Engineer: The target is the Streptomyces killer toxin-like beta/gamma crystallin domain-containing protein from Cryptosporangium arvum.

Target sequence: MSRKFHGGRNGMRKPTTVALTIVAMALAVLGWQSPALAVNEVACGTRTDLAKAWDVSGTHCYANAGAMSINLTNVTRLCAGNNVVSWTVWPTATSATQLRQNRWQCNYDVRFVKATRVSIS

Starting nanobody, numbered sequentially along the chain: QVQLQESGGGLVQAGGSLRLSCAASGTISSFYLMGWYRQAPGKERELVAGIFRGGSTYYADSVKSRFTISRDNAKNTVYLQMNSLKPEDTAVYYCAALSTYGNIRMYWGQGTQVTVSS

Predicted starting complex, target first:
């Protein structure tokens, strides 16, 4: 003997509670995708305080906190400038690792097939 | 300070074999990747073969099935067995080690010349 009362379509206003839950989840997702200052590529000029990468095509500089997808090939040098930086680098075509730099740190004489992400905190 | 010393380069006829050796002053099993790069005149230095700390290997497509990388932890030495050599394999071969412990660093040997005559 099990009596379970199932409310049919005349139950409580659960759609309102579900809508509030959806709004809260949407706000959390939107908050994580802030459109605020993200990392962007900038001209290097004469500055030494930028995150900087050297690849086959020349030099690339990055500013602002956040993260950015990049597509650098044959990376030979990485410098943090006045930033704490993490790079996704590929020592081989099939294996990635994270290279983390403190302020003013450089990694010279590297040979990474590619770099695919830069993160500045 | 890590030092890498290559040996085993030389002149060989096409179809021949060579074995390169790279002796390290540090414990080679602690490197994330050890491997061999080559540079022909006027070309970029390219990764030829690598062995990861966990023992898995990587080969460039141009050398796959002809070259074999191996490691002897007791001798702190990495080897590159090169078979079926072609004139296109002519280059300076560099041993390299990538450390990811602490600061990421890449260490290089002096290079050894491999010349494959037709």
């Amino acid at each position: 003997m099990s009596r379970k009362f199932h409310g049919g379509r005349n139950g409580m206003r659960k759609p309102t509670t579900v809508a509030l839950t959806i709004v809260a989840m949407a706000l959390a997702v939107l908050g994580w995708q802030s459109p605020a200052l993200a990392v962007n590529e900038v001209a290097c000029g004469t500055r030494t305080d930028l995150a900087k990468a050297w690849d086959v095509s020349g030099t690339h500089c990055y500013a602002n906190a956040g993260a950015m997808s990049i597509n650098l090939t044959n990376v030979t040098r990485l410098c943090a400038g006045n930033n704490v930086v993490s790079w996704t680098v590929w020592p081989t075509a099939t294996s990635a690792t994270q290279l983390r730099q403190n302020r003013w740190q450089c990694n010279y004489d590297v040979r990474f097939v590619k770099a695919t992400r830069v993160s500045i905190s | 300070q890590v030092q890498l010393q290559e040996s085993g380069g030389g002149l060989v006829q096409a179809g021949g074999s060579l074995r390169l050796s790279c002796a390290a002053s540090g414990t080679i099993s602690s490197f994330y990747l050890m491997g061999w790069y080559r540079q022909a005149p006027g070309k970029e230095r390219e990764l030829v073969a690598g062995i990861f700390r966990g023992g898995s290997t990587y080969y460039a497509d141009s050398v796959k099935s002809r070259f074999t990388i191996s490691r002897d932890n007791a001798k702190n030495t990495v080897y590159l067995q090169m078979n079926s050599l072609k004139p296109e394999d002519t280059a300076v071969y560099y041993c390299a080690a990538l450390s990811t412990y602490g600061n990421i660093r890449m260490y290089w040997g002096q290079g050894t010349q491999v010349t494959v005559s037709s």

Analyst: Every structure and binding effect discussed here is computed rather than measured.

Engineer: After Y32V/I104V, does the binder attach better than the starting design, our first reference?

Analyst: No, it is predicted to attach far less well. Binder Y32 in CDR1 hydrogen-bonds to target S95 and rests against T97, while I104 in CDR3 contacts target L99 and makes a backbone hydrogen bond to N107. The variant has no reliable pose. The smaller valines may fall short of these surfaces, but neither edit can be blamed alone.

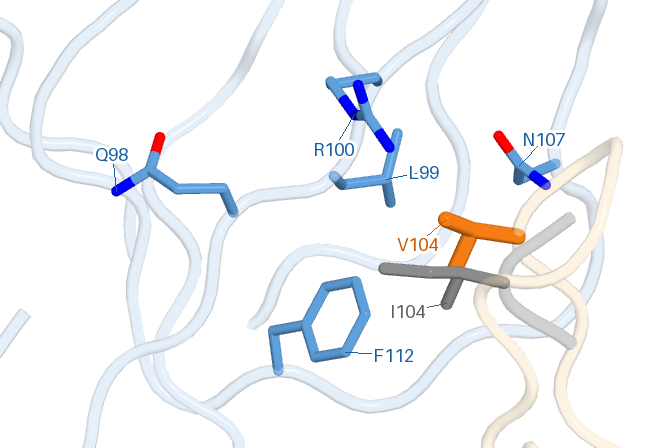
I104V beside target Q98, L99, R100, N107 and F112, with the old side chain gray, the new one orange and target residues blue. Only one of the repeated predictions is pictured each time, with dashes for its possible hydrogen bonds; the text goes by what most predictions agree on, which may be fewer bonds.

Engineer: Would Y58F/T100Q compromise the binder's hold?

Analyst: Yes, the predicted hold weakens greatly, and the variant cannot be placed with confidence. Binder Y58 in CDR2 lies against target T92 and A93, whereas T100 in CDR3 has no steady contact. One edit removes a hydroxyl and the other lengthens a polar side chain, and their effects cannot be separated.

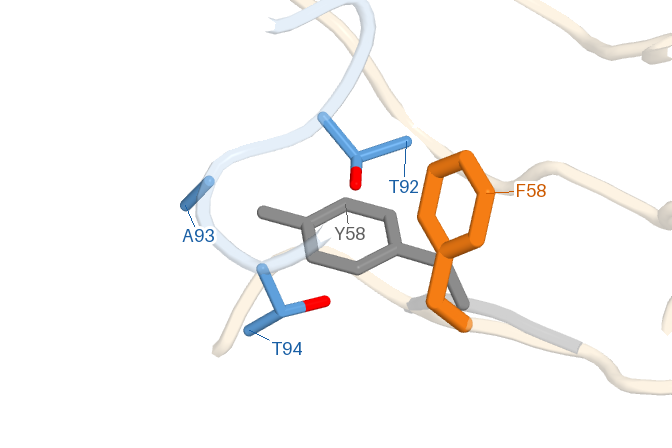
Y58F laid onto the reference pose, with target T92, A93 and T94.

Engineer: Is L33I likely to hurt the interaction?

Analyst: Yes, it is predicted to hurt. Binder L33 in CDR1 only grazes target P91 and T92, yet with isoleucine the pose becomes uncertain. Branching nearer the backbone may fit poorly here, though such light contacts explain little.

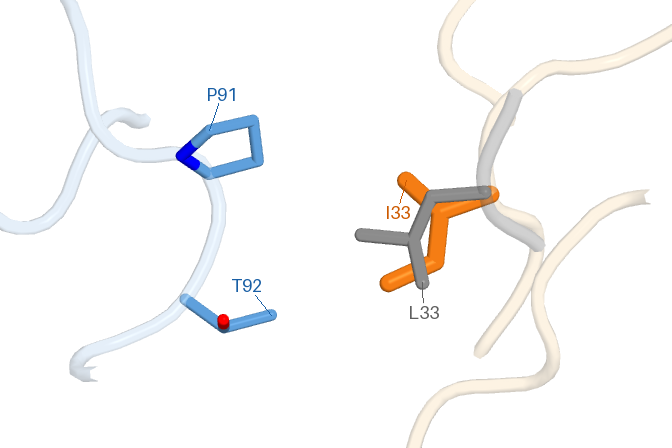
L33I beside target P91 and T92.

Engineer: What happens to binding when the binder carries T100S?

Analyst: Predicted binding deteriorates, and no dependable pose emerges. Serine removes just a methyl group from a CDR3 residue with no steady target partner, so the contacts do not explain the loss.

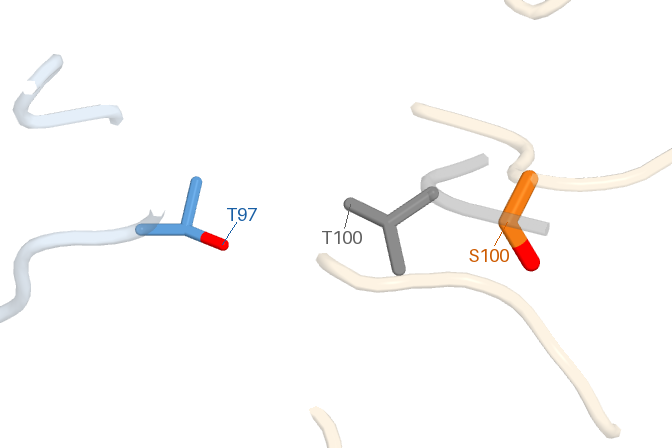
T100S laid onto the reference pose, with target T97.

Engineer: Suppose M106A were present. Would this be a poorer binder?

Analyst: Yes, a far poorer one by prediction. Binder M106 in CDR3 lies across target V110 and R111, and the alanine variant has no trustworthy pose. A lone methyl probably cannot cover the valine and the arginine's hydrocarbon stem as methionine can.

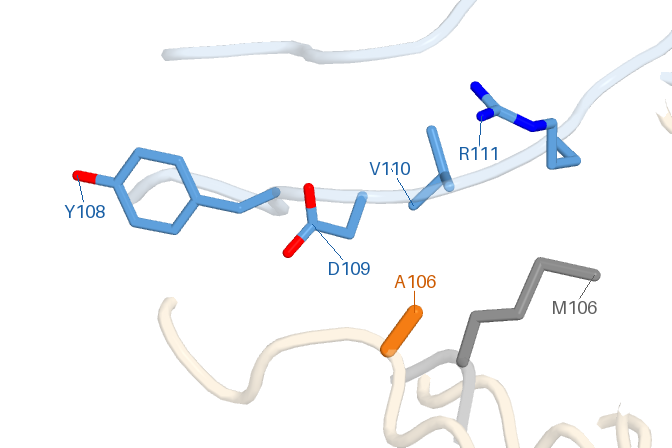
M106A beside target Y108, D109, V110 and R111.

Engineer: Is Y58D deleterious to binding?

Analyst: No, it is predicted to be highly advantageous, and this variant becomes the reference. Where tyrosine leans on target T92 and A93, aspartate nestles against T92 and T94, hydrogen-bonding to both and to the T94 backbone. A short carboxylate plausibly suits this loop's hydroxyl and amide donors. Binder L33 also gains contact with target T92, and binder L47 with target V113.

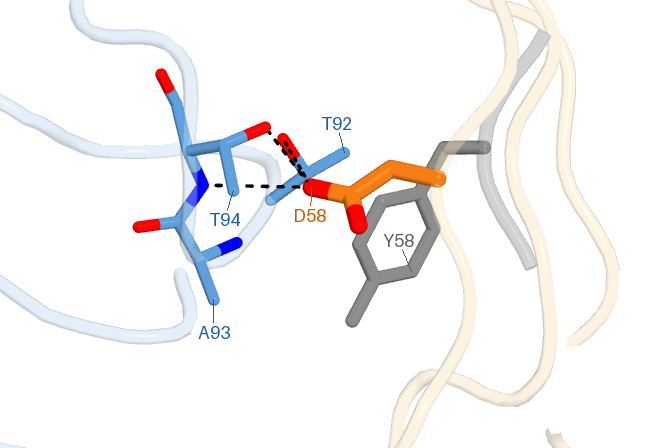
Y58D beside target T92, A93 and T94.

Engineer: With Y32T added to that reference, does the binder attach better?

Analyst: No, it is expected to attach far less well. Binder Y32 rests on target T97 here, while threonine finds no steady partner, probably for lack of reach. Binder L98 also loses target F112, and a new hydrogen bond from binder Y37 to the target R111 backbone does not compensate.

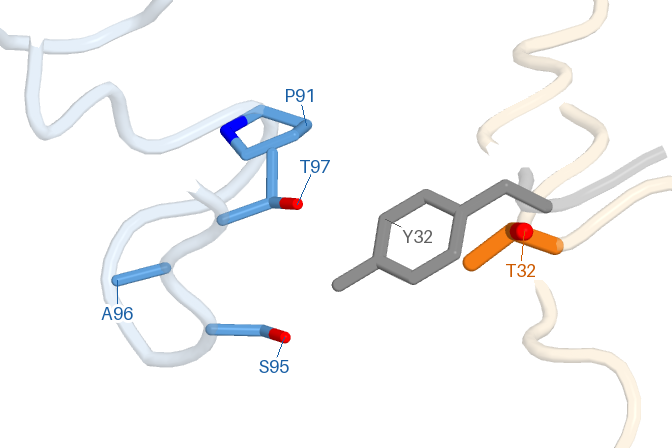
Y32T beside target P91, S95, A96 and T97.

Engineer: Would L98I compromise the hold on the target?

Analyst: Yes, the modelled hold weakens. Binder L98 in CDR3 touches both P91 and F112 of the target, but isoleucine keeps only P91, and binder D58 loses its bond to the target T94 backbone. The two side chains are equal in size, so shape seems to matter on this hydrophobic patch.

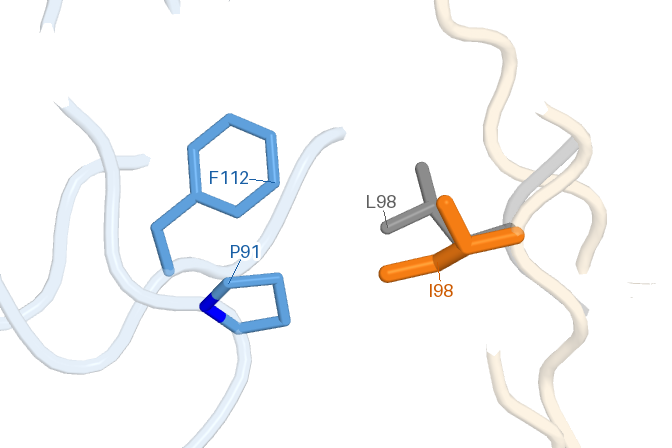
L98I beside target P91 and F112.

Engineer: Is M106F likely to hurt the interaction?

Analyst: No, it is predicted to help, and it joins Y58D in the reference. Phenylalanine keeps methionine's contacts with target V110 and R111 and adds F112, suggesting that a broad ring covers this patch better. The gain comes despite losing a salt bridge from binder E44 to target R111, along with the contacts of binder L47 and L98 with target V113 and F112, respectively.

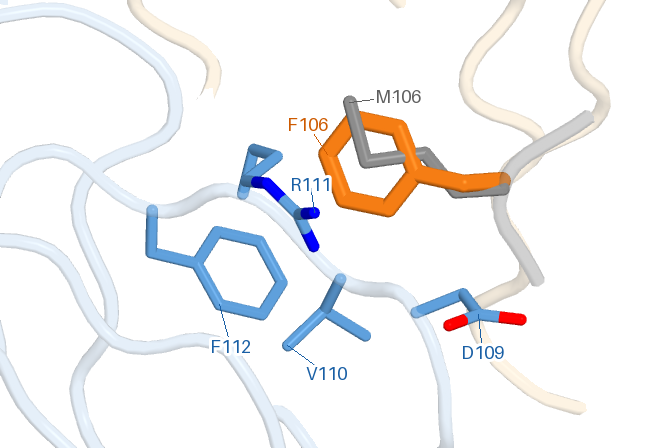
M106F beside target D109, V110, R111 and F112.

Engineer: What happens to binding with Y32I/D58L?

Analyst: Predicted binding deteriorates sharply, leaving no reliable pose. In the reference, binder Y32 hydrogen-bonds to target S95, and binder D58 to target T92 and T94. Neither new side chain can form such bonds, a plausible problem beside this polar loop, although each edit's share is unknown.

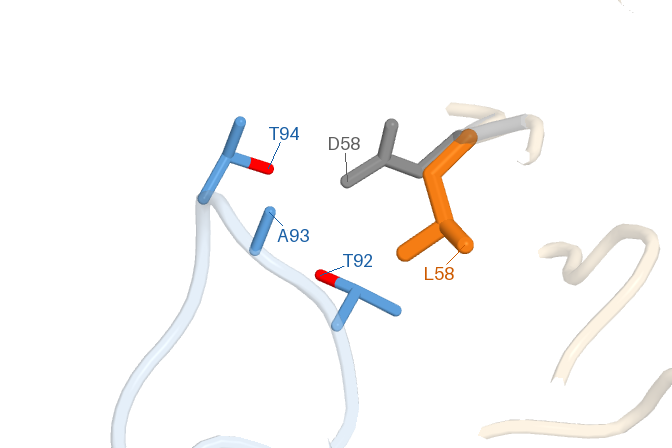
D58L laid onto the reference pose, with target T92, A93 and T94.

Engineer: Suppose D58Y/T100L were present. Would the binder be poorer?

Analyst: No, it is predicted to be about as good, and the reference stays. Tyrosine gives up the hydrogen bonds to target T92 and T94 and again leans on T92 and A93. At binder position 100, leucine merely brushes target T97, as threonine does. Given the earlier gain from Y58D, the contacts do not explain this tie. Leucine may compensate, or aspartate may matter less once the binder has F106.

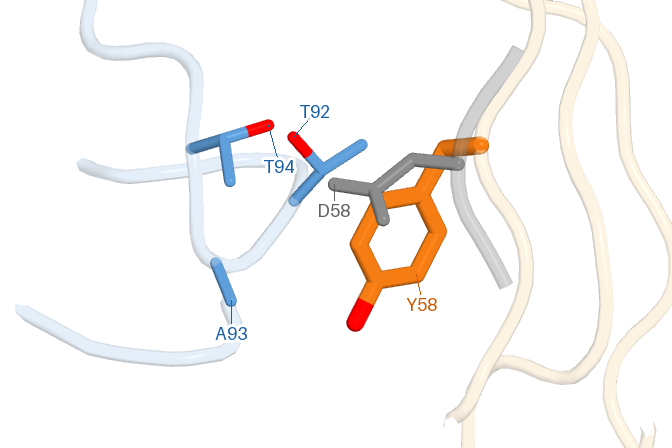
D58Y beside target T92, A93 and T94.

Engineer: Is F31I deleterious to binding?

Analyst: Yes, it is computed to be deleterious. Neither residue at this CDR1 position contacts the target steadily, and binder I104 even gains contact with target T97. The contacts do not account for the loss; perhaps the ring helps shape its own loop.

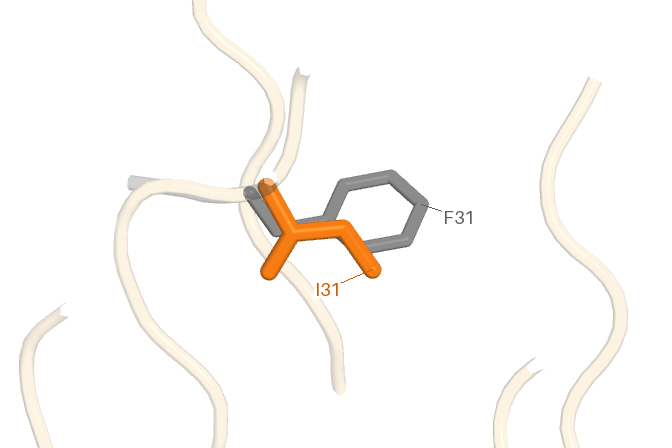
F31I, with no target residue close enough to be drawn.

Engineer: After Y101T, does the binder attach better?

Analyst: No, it is predicted to attach about as before, so the edit is not kept. Neither tyrosine nor threonine at this CDR3 position engages the target steadily, which fits the lack of change.

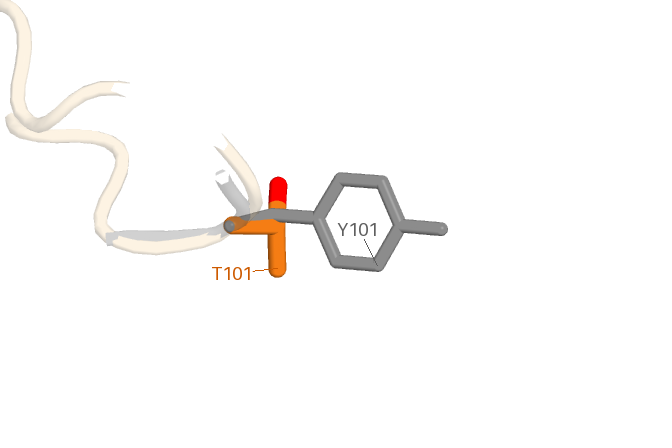
Y101T, with no target residue near enough to be drawn.

Engineer: Would L98M/G102N compromise the hold?

Analyst: Unlikely; the predicted hold tightens, and both edits enter the reference. Binder L98 now touches only target P91, while methionine reaches P91 and F112, perhaps because it is longer and more flexible. Position 102 in CDR3 has no steady contact either way. Binder I104 also gains target F112, and framework R45 gains a backbone hydrogen bond to target R111. The contacts point toward M98, but no variant separates the two edits.

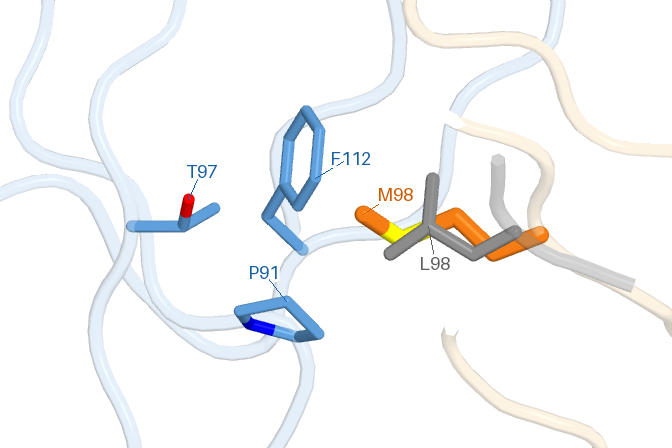
L98M beside target P91, T97 and F112.

Engineer: Is D58E/F106M likely to hurt the interaction?

Analyst: Yes, it is expected to hurt. Glutamate keeps the hydrogen bonds to target T92 and T94 and adds others to the backbone of A93 and T94. Methionine keeps target V110 and R111 but loses F112. Binder I104 loses F112 too, and binder R45 its backbone bond to R111. Lost hydrophobic contact may outweigh the extra hydrogen bonds, consistent with M106F earlier, though glutamate could carry its own cost.

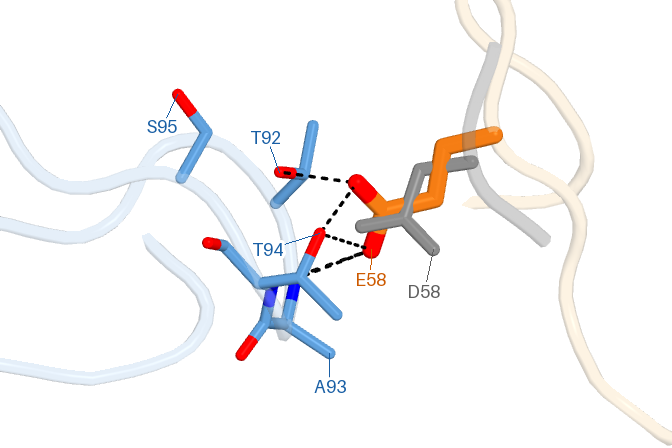
D58E beside target T92, A93, T94 and S95.

Engineer: What happens to binding when the binder carries F52P?

Analyst: Modelled binding deteriorates. Binder F52 in CDR2 covers target T92 and S95, while proline has no steady contact. Binder D58 trades its hydrogen bond to target T94 for one to the A93 backbone, and binder R45 loses its backbone bond to target R111. Losing the ring probably matters, and proline may also distort CDR2.

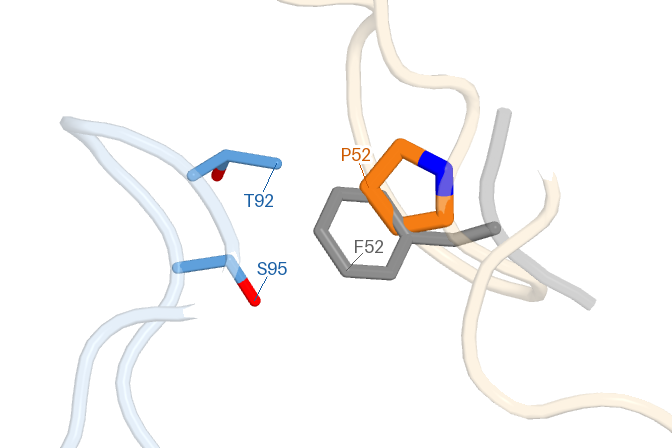
F52P beside target T92 and S95.

Engineer: Suppose Y101T were present in the current reference. Would it be a poorer binder?

Analyst: No, again about as good by prediction, and the reference is unchanged. Even beside the binder's new N102, neither residue has a steady target contact, so the ring appears dispensable.

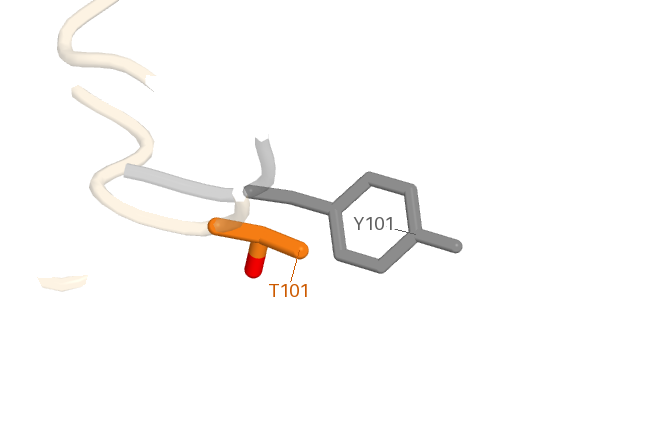
Y101T, with no target residue within drawing range.

Engineer: Which design is best overall?

Analyst: The one carrying Y58D/L98M/G102N/M106F. It is predicted to bind far better than the start, with a confidently modelled interface.

Final sequence: QVQLQESGGGLVQAGGSLRLSCAASGTISSFYLMGWYRQAPGKERELVAGIFRGGSTDYADSVKSRFTISRDNAKNTVYLQMNSLKPEDTAVYYCAAMSTYNNIRFYWGQGTQVTVSS

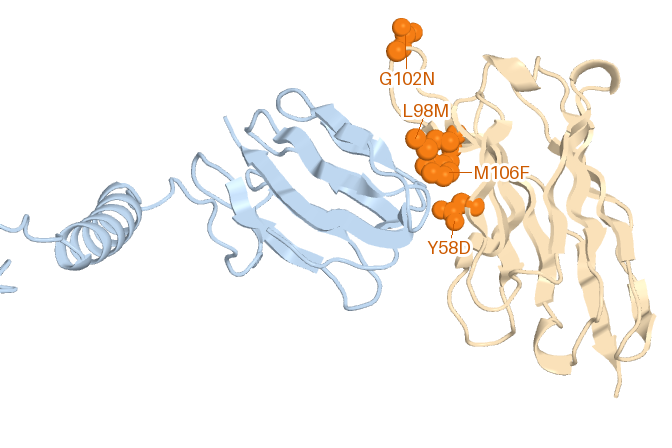
The whole final complex, with the target pale blue, the binder pale orange and side chains that differ from the start as orange spheres.

Engineer: What does this target want from a binder?

Analyst: The predictions favor generous hydrophobic cover from CDR3 over target P91, L99, V110 and F112, supplied by binder M98, I104 and F106. At 106, phenylalanine beats methionine, and alanine does far worse. At 98, leucine beats isoleucine, while methionine is favored together with N102.

At the target's polar T92 to S95 loop, they favor a ring at binder position 52 and a short hydrogen-bond acceptor at 58, although tyrosine paired with L100 matches aspartate in one later variant. The framework also takes part: binder Y37, E44, R45 and W108 surround target R111, with E44 forming a salt bridge, but no edit tests them.

The predictions argue against shrinking binder Y32 or position 106, placing proline at 52, and making 32 and 58 aliphatic together. They also favor keeping F31 and L33 and avoiding serine at 100, so sparse contact does not make a position free to change. Even Y32, which has no steady contact in the final model, is best left alone, since every variant replacing it is predicted to bind far worse.